Researcher: The target is the endoribonuclease YbeY from Actinomycetota.

Target sequence: MMAVFVADEQSDVPVDTDRLSSLTSFVLAEQRVPSSMEVSVMAVDTATIHELNRTHMDSDKPTDVLAFPLDAPGEATDAPSILGDVVLCPAVAEAQAAEHGKTTQAEMDLLVVHGLLHLLGHDHAEDEERRIMFGLTDELLAGFAAAGVTEGSS

Starting minibinder: QHKKKSSSVFDFLVYRYAKKMGLDEDDTEEIVELYNQLRDSDTFRTIYLAFKAAKKDGDGKQFLDLLKELVENQ

Structure prediction before any mutation:
């Protein structure tokens, strides 16, 4: 049983929550996160993510996705065991995708993967960390697409 | 009391922090209500930072007590 919860709490941009749930489950499995750990991915409007962003220590962080980690993978914990929560803003993703000639879905997928990698302790504040995190993101997205292409293209 | 605007994301996150600290249902409901009384971004940030500090030290009752004091001192 997957312990992944996806909720759409906005109406500005259509969100495929089934796809995001599948992507989240794929990333966690590939990163060998125990399937019993709970994770949420929540889509919110711009006002909400801006408000949430104030928890990140006055840094000039993007307001497109935020991560709220709780437990590390494999950490001995009391029940419940919770990896954490990812919050993304589809309206910001749509604007960024349009600016860069990408689909909104491709941008949302990238934000979800980045949020999940942040829950897993990845960071991109320094050049080497950024390179590793972005490389892993590309591998995960390519792997997800390959899994879907094998099934969806038949 | 005036009708408060509720965001399910903030309530969900606060609920998660209370449950992770091992608080029972009644104490968990109390924390969510205390948060809703204050309803601003500084309050959520304060709760989040208090949770991180308490999680490191492992004391859920200390977490609840800190939040009660924050509400009472506003």
């Amino acid at each position: 049983m997957m312990a992944v919860f996806v909720a759409d709490e906005q109406s500005d941009v259509p969100v495929d929550t089934d796809r995001l749930s599948s992507l989240t489950s794929f990333v966690l499995a590939e990163q060998r996160v125990p399937s019993s750990m709970e994770v949420s991915v929540m889509a919110v409007d711009t006002a909400t993510i801006h408000e949430l962003n104030r928890t990140h220590m006055d840094s000039d962080k993007p307001t497109d996705v935020l991560a709220f980690p709780l437990d590390a993978p494999g950490e001995a914990t009391d029940a419940p065991s919770i990896l954490g929560d990812v919050v993304l803003c589809p309206a910001v993703a749509e604007a960024q995708a349009a600016e860069h000639g990408k689909t909104t879905q491709a941008e949302m997928d990238l934000l979800v993967v980045h949020g999940l990698l942040h829950l897993l302790g990845h960071d991109h504040a320094e050049d080497e960390e950024r390179r590793i995190m972005f490389g892993l993101t590309d591998e995960l997205l390519a792997g997800f697409a390959a899994a879907g292409v094998t099934e969806g293209s038949s | 009391q005036h009708k408060k605007k509720s965001s399910s994301v903030f309530d969900f996150l606060v609920y998660r922090y209370a449950k992770k600290m091992g608080l029972d249902e009644d104490d968990t409901e109390e924390i969510v209500e205390l948060y809703n009384q204050l309803r601003d971004s500084d309050t959520f940030r304060t709760i989040y930072l208090a949770f991180k500090a308490a999680k490191k030290d492992g004391d859920g009752k200390q977490f609840l007590d800190l939040l009660k004091e924050l509400v009472e001192n506003q």

Modeller: All the structures and changes in binding discussed here are computed predictions, with no laboratory measurement behind them.

Researcher: The first design carries S6T, in the binder's first helix. What happens?

Modeller: The modelled interaction stays about the same. Threonine keeps serine's hydroxyl and adds a methyl group, but neither residue makes a steady contact with the target here. The starting sequence remains the parent, the design on which the next substitutions are made.

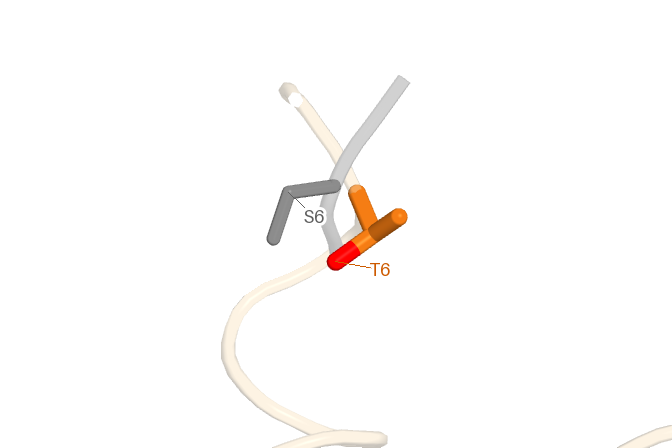
S6T, with no target residue near enough to draw; close-ups show old side chains in gray, new ones in orange and target residues in blue. The close-ups each come from a single predicted structure, whose polar contacts are dashed; the text goes by what most predictions agree on, which may be fewer bonds.

Researcher: What about V9Y in the first helix, with F51I and K55I in the third?

Modeller: Together they weaken the modelled interaction, so the parent stands. In it, Val9 rests against the target's Glu9, Met42 and Val44, while Phe51 touches target Leu70 and Lys55 hydrogen-bonds to that leucine's backbone. Tyrosine may be too bulky for the valine's place, and an isoleucine side chain cannot donate the lysine's hydrogen bond. The variant has no reliable placement on the target, so these are inferences.

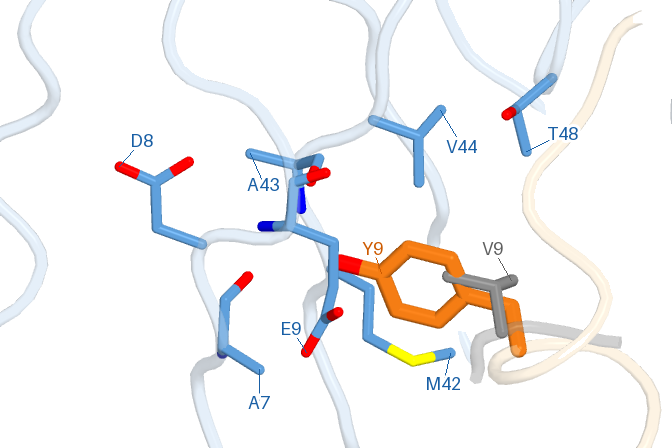
V9Y, overlaid on the parent's pose, near target Glu9, Met42, Val44 and Thr48.

Researcher: And R16W with K19I, both in the first helix?

Modeller: The modelled interaction gets much weaker, and neither is kept. The parent's Arg16 forms salt bridges with the target's Glu38 and Asp85 and lies against its Ile82, whereas Lys19 only grazes target Pro80. Putting an uncharged tryptophan between two acids is the likelier problem, though the substitutions come together and the new binding position is uncertain.

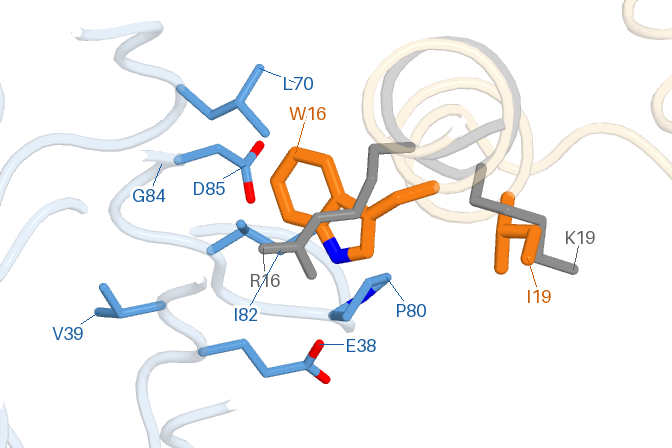
R16W and K19I, overlaid on the parent's pose, with target Glu38, Pro80, Ile82 and Asp85.

Researcher: Next come F10I, K19Y and K20R, all along that same helix.

Modeller: This time the modelled interaction gets stronger, and the design becomes the parent. Ile10 touches the target's Glu51 and Leu52, as the phenylalanine does. Tyr19 goes well beyond the lysine's glancing contact, hydrogen-bonding to target Glu38 and lying against Pro80 and Ile82. Arg20 keeps the salt bridge to target Asp71 and the hydrogen bond to the Pro80 backbone, and adds packing against Asp71 and Ile82.

The binder's Ser41 loses a hydrogen bond to target Arg54. The fuller contact at positions 19 and 20 plausibly outweighs that, but no single substitution can take the credit.

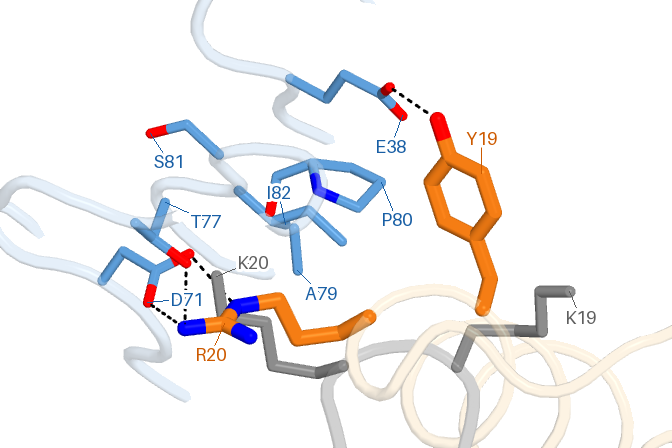
K19Y and K20R beside target Glu38, Asp71, Pro80 and Ile82.

Researcher: How does the third helix respond to F44S and K55N?

Modeller: With a much weaker modelled interaction, so both are dropped. In the parent, Phe44 sits against the target's Leu52 and Phe68, and Lys55 touches target Leu70 and forms salt bridges with Asp71 and Glu75. Serine offers little to a hydrophobic patch, and asparagine is shorter than lysine and uncharged. Either loss could matter, and the prediction settles on no dependable arrangement.

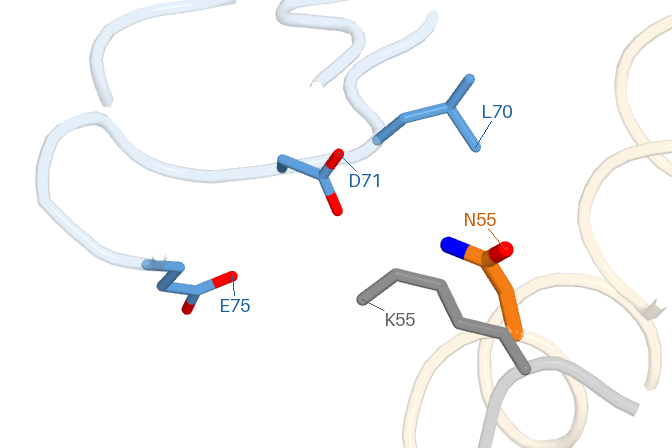
K55N with target Leu70, Asp71 and Glu75.

Researcher: What do R16F in the first helix and Y48L in the third do?

Modeller: They leave the modelled interaction far weaker and are discarded. Phenylalanine cannot make Arg16's salt bridges to the target's Glu38 and Asp85, and leucine lacks the hydroxyl that lets Tyr48 hydrogen-bond to the backbone of target Pro69. Again the binder's position is uncertain. Both designs with an aromatic residue at 16 fare badly, which suggests the charge matters, although each carries a second substitution.

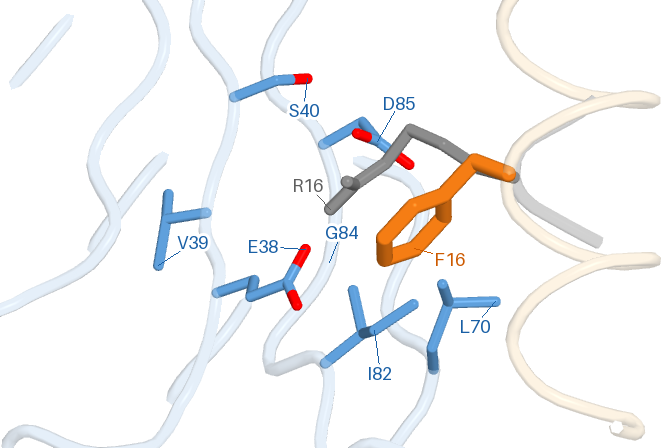
R16F, overlaid on the parent's pose, near target Glu38, Ile82 and Asp85.

Researcher: Take I10E, L13V and R20W, in the first helix.

Modeller: The modelled interaction weakens sharply, and the parent is unchanged. With no trustworthy structure for the variant, the clues lie in the parent's contacts. Glutamate at 10 would bring a negative charge up to the target's Glu51 and hydrophobic Leu52. Valine at 13 may fall short of target Met42 and Asp85, which the leucine reaches. Tryptophan at 20 gives up the salt bridge to target Asp71.

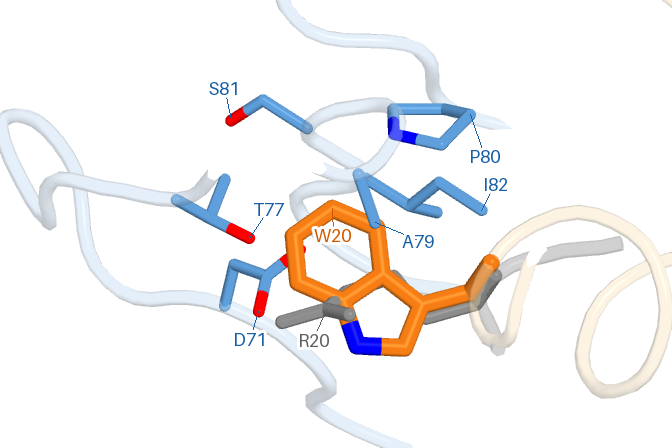
R20W, overlaid on the parent's pose, near target Asp71, Pro80 and Ile82.

Researcher: What about F44L alone, near the start of the third helix?

Modeller: It strengthens the modelled interaction and gives the new parent. Phe44 touches the target's Leu52 and Phe68; Leu44 keeps Phe68 and trades Leu52 for Thr55. Both Leu44 and the binder's Arg45 gain backbone-to-backbone hydrogen bonds with that threonine, and binder Leu13 now reaches Phe68 too. Some packing goes, between binder Phe12 and target Phe5 and between Arg45 and Thr55. The smaller side chain, still hydrophobic, seems to let the helix settle into better backbone contact.

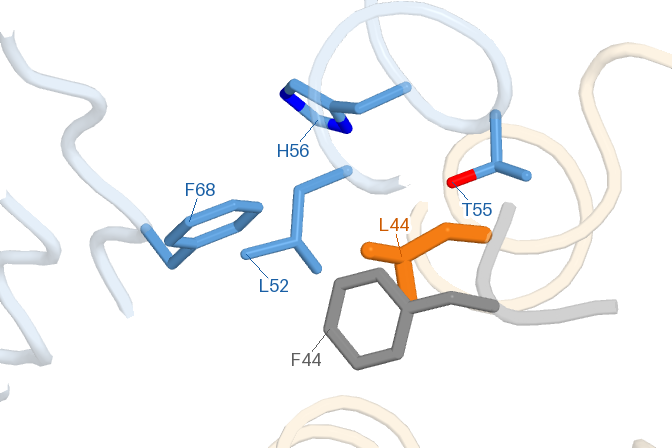
F44L among target Leu52, Thr55, His56 and Phe68.

Researcher: The next design has K4L, in the loop before the first helix, and R20K.

Modeller: Its modelled interaction is much weaker, so it is set aside. Leu4 removes a positive charge near the target's Arg54, which might be expected to help, but makes no steady contact. Lys20 retains the bonds to target Asp71 and Pro80 but loses the arginine's packing against Leu70 and Ile82.

Elsewhere, binder Lys5 gains a hydrogen bond to the target's Glu9 backbone, but Tyr19 lets go of target Glu38 and Val9 of target Val44. Arginine's broad, flat end may supply more than charge at 20, though K4L could share the blame.

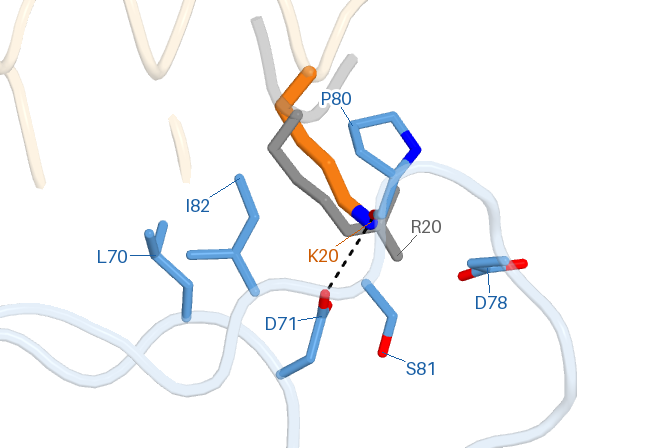
R20K with target Leu70, Asp71, Pro80 and Ile82.

Researcher: And V9S with Y19M, toward opposite ends of the first helix?

Modeller: There is a large drop in the modelled interaction, and neither carries forward. Of the valine's partners on the target, Glu9, Met42, Val44 and Thr48, serine keeps only Glu9. Methionine loses the tyrosine's hold on target Glu38, Pro80 and Ile82 and merely brushes Ala79. The binder shifts, gaining a few contacts elsewhere, but its Ile10 leaves target Leu52 and its Phe12 leaves target Ser40 and Met42. Positions 9 and 19 may act as anchors for this helix.

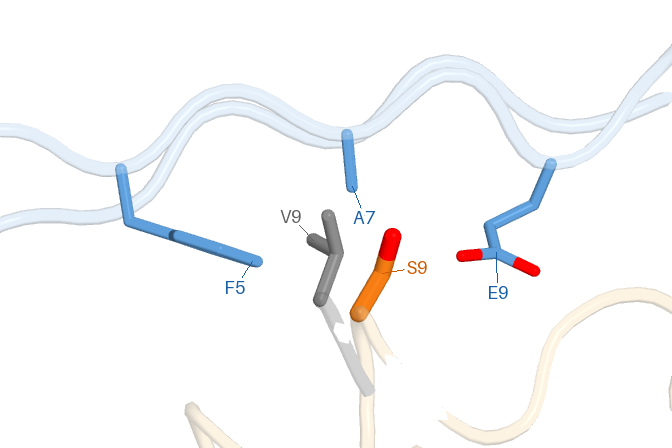
V9S, with the parent overlaid on the new pose, near target Phe5, Ala7 and Glu9.

Researcher: What does S41P do, in the loop leading into the third helix?

Modeller: The modelled interaction gets weaker, so serine stays. Both residues only skim the target around Arg54 and Thr55. The clearer change is at the binder's Leu44, which loses its backbone hydrogen bond to target Thr55 and its contact with Phe68. Proline restricts the backbone, and may alter how the loop presents the helix.

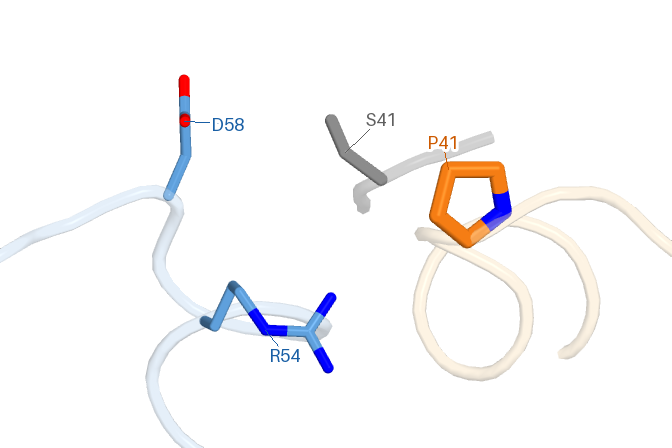
S41P near target Arg54 and Asp58.

Researcher: How about F12M, in the first helix?

Modeller: That alone makes the modelled interaction much weaker, and the parent keeps phenylalanine. Its ring covers the target's Ser40 and Met42, both on a strand, while methionine touches only Met42. Farther off, binder Leu44 loses its hydrogen bond and packing with target Thr55. A flat, rigid ring probably seats the binder on this surface better than a flexible chain does.

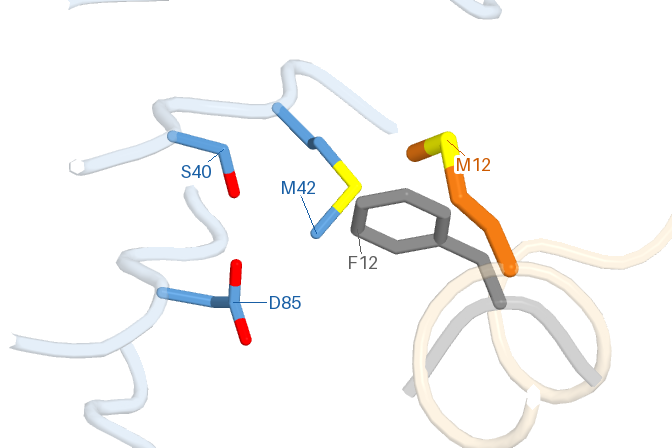
F12M beside target Ser40, Met42 and Asp85.

Researcher: Next are L44K and Y48V, a turn apart in the third helix.

Modeller: The modelled interaction comes out far weaker, and both are left behind. Lys44 holds none of the leucine's contacts with the target's Thr55 and Phe68, perhaps because a charged group suits that patch poorly. Val48 touches target His56, where the tyrosine only grazes Pro69. The binder moves: its Lys56 picks up target Asp71 and Pro80, while its Tyr19 loses target Glu38 and Ile82.

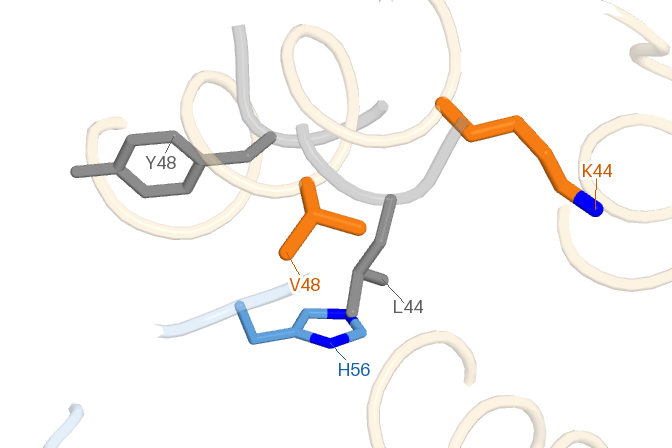
L44K and Y48V, with the parent overlaid on the new pose, near target His56.

Researcher: What about I10N in the first helix with L44Q in the third?

Modeller: They greatly weaken the modelled interaction, so the parent stays. Polar amides replace both Ile10, which touches the target's Glu51 and Leu52, and Leu44, which touches its Thr55 and Phe68. No convincing complex emerges. Burying amides without hydrogen-bond partners is costly, and every polar replacement at either position accompanies a large loss, though none appears alone.

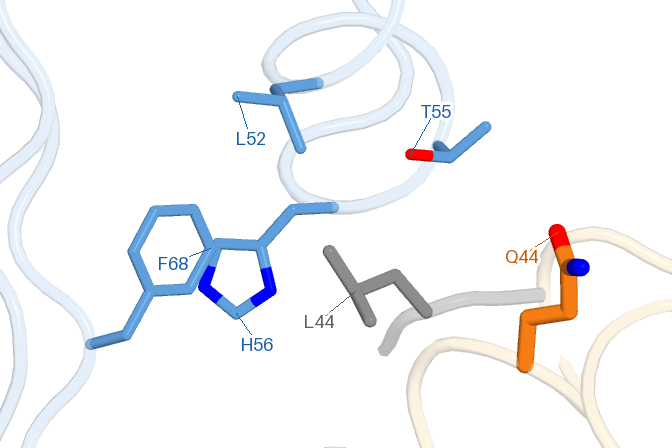
L44Q, overlaid on the parent's pose, with target Leu52, Thr55, His56 and Phe68.

Researcher: And D42N with T43A, where the loop meets the third helix?

Modeller: The modelled interaction gets stronger, making this the parent. Like the aspartate, Asn42 lightly touches the target's Arg54 and Thr55, and it also brushes Asp58. Ala43 only grazes target Thr55, losing the threonine's backbone hydrogen bond to it. Removing a negative charge near Asp58 may help, and alanine favors helices, but the contacts do not really explain the gain.

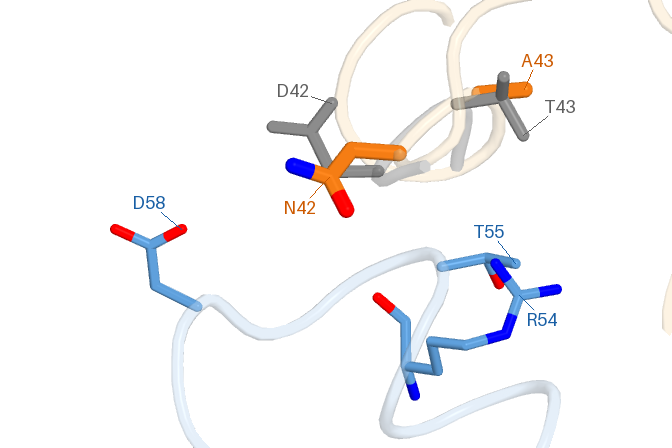
D42N and T43A near target Arg54, Thr55 and Asp58.

Researcher: What happens with S6T on this parent, together with Y15E in the same helix?

Modeller: The pair strengthens the modelled interaction, and both are kept. Where serine has no steady contact, Thr6 now hydrogen-bonds to the target's Thr48 and packs against Thr48 and Glu51. Neither tyrosine nor glutamate at 15 steadily touches the target. Since S6T makes no difference in the starting design, its new contacts may depend on the intervening substitutions or on Y15E, and the two contributions cannot be separated.

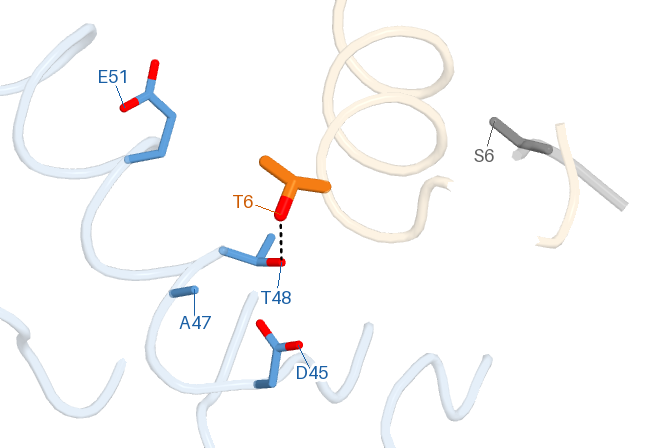
S6T, with the parent overlaid on the new pose, beside target Thr48 and Glu51.

Researcher: Which design is best overall?

Modeller: This last one, carrying S6T, F10I, Y15E, K19Y, K20R, D42N, T43A and F44L. Its modelled interaction is far stronger than the starting design's, and its interface is predicted with confidence.

Final sequence: QHKKKTSSVIDFLVERYAYRMGLDEDDTEEIVELYNQLRDSNALRTIYLAFKAAKKDGDGKQFLDLLKELVENQ

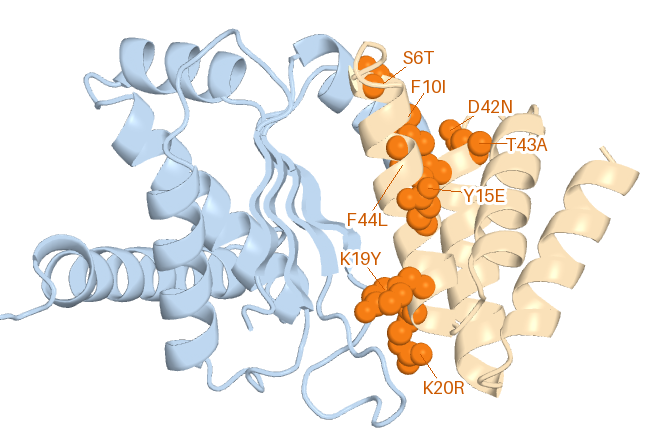
The final complex, with the target in pale blue, the binder in pale orange and side chains that differ from the start as orange spheres.

Researcher: So what does this target want from a binder?

Modeller: The predictions favor a hydrophobic center on two helices, flanked by positive charges. The binder's Val9 and Phe12 cover the target around Met42, while its Ile10, Leu13 and Leu44 cover target Leu52 and Phe68, and its Tyr17 and Phe51 meet target Leu70. The single substitutions give the clearest evidence: phenylalanine over methionine at 12, and leucine over phenylalanine at 44, where the backbone bonds to target Thr55.

Around that center, they favor Arg16 facing the target's Glu38 and Asp85, Arg20 facing Asp71, and Lys55 facing Asp71 and Glu75. Tyr19 adds a ring and a hydroxyl beside target Ile82 and Glu38, and Thr6 can reach target Thr48. They disfavor proline at 41 and, on the evidence of combined substitutions, polar side chains at 9, 10 or 44, tyrosine at 9, and loss of the positive charge at 16, 20 or 55.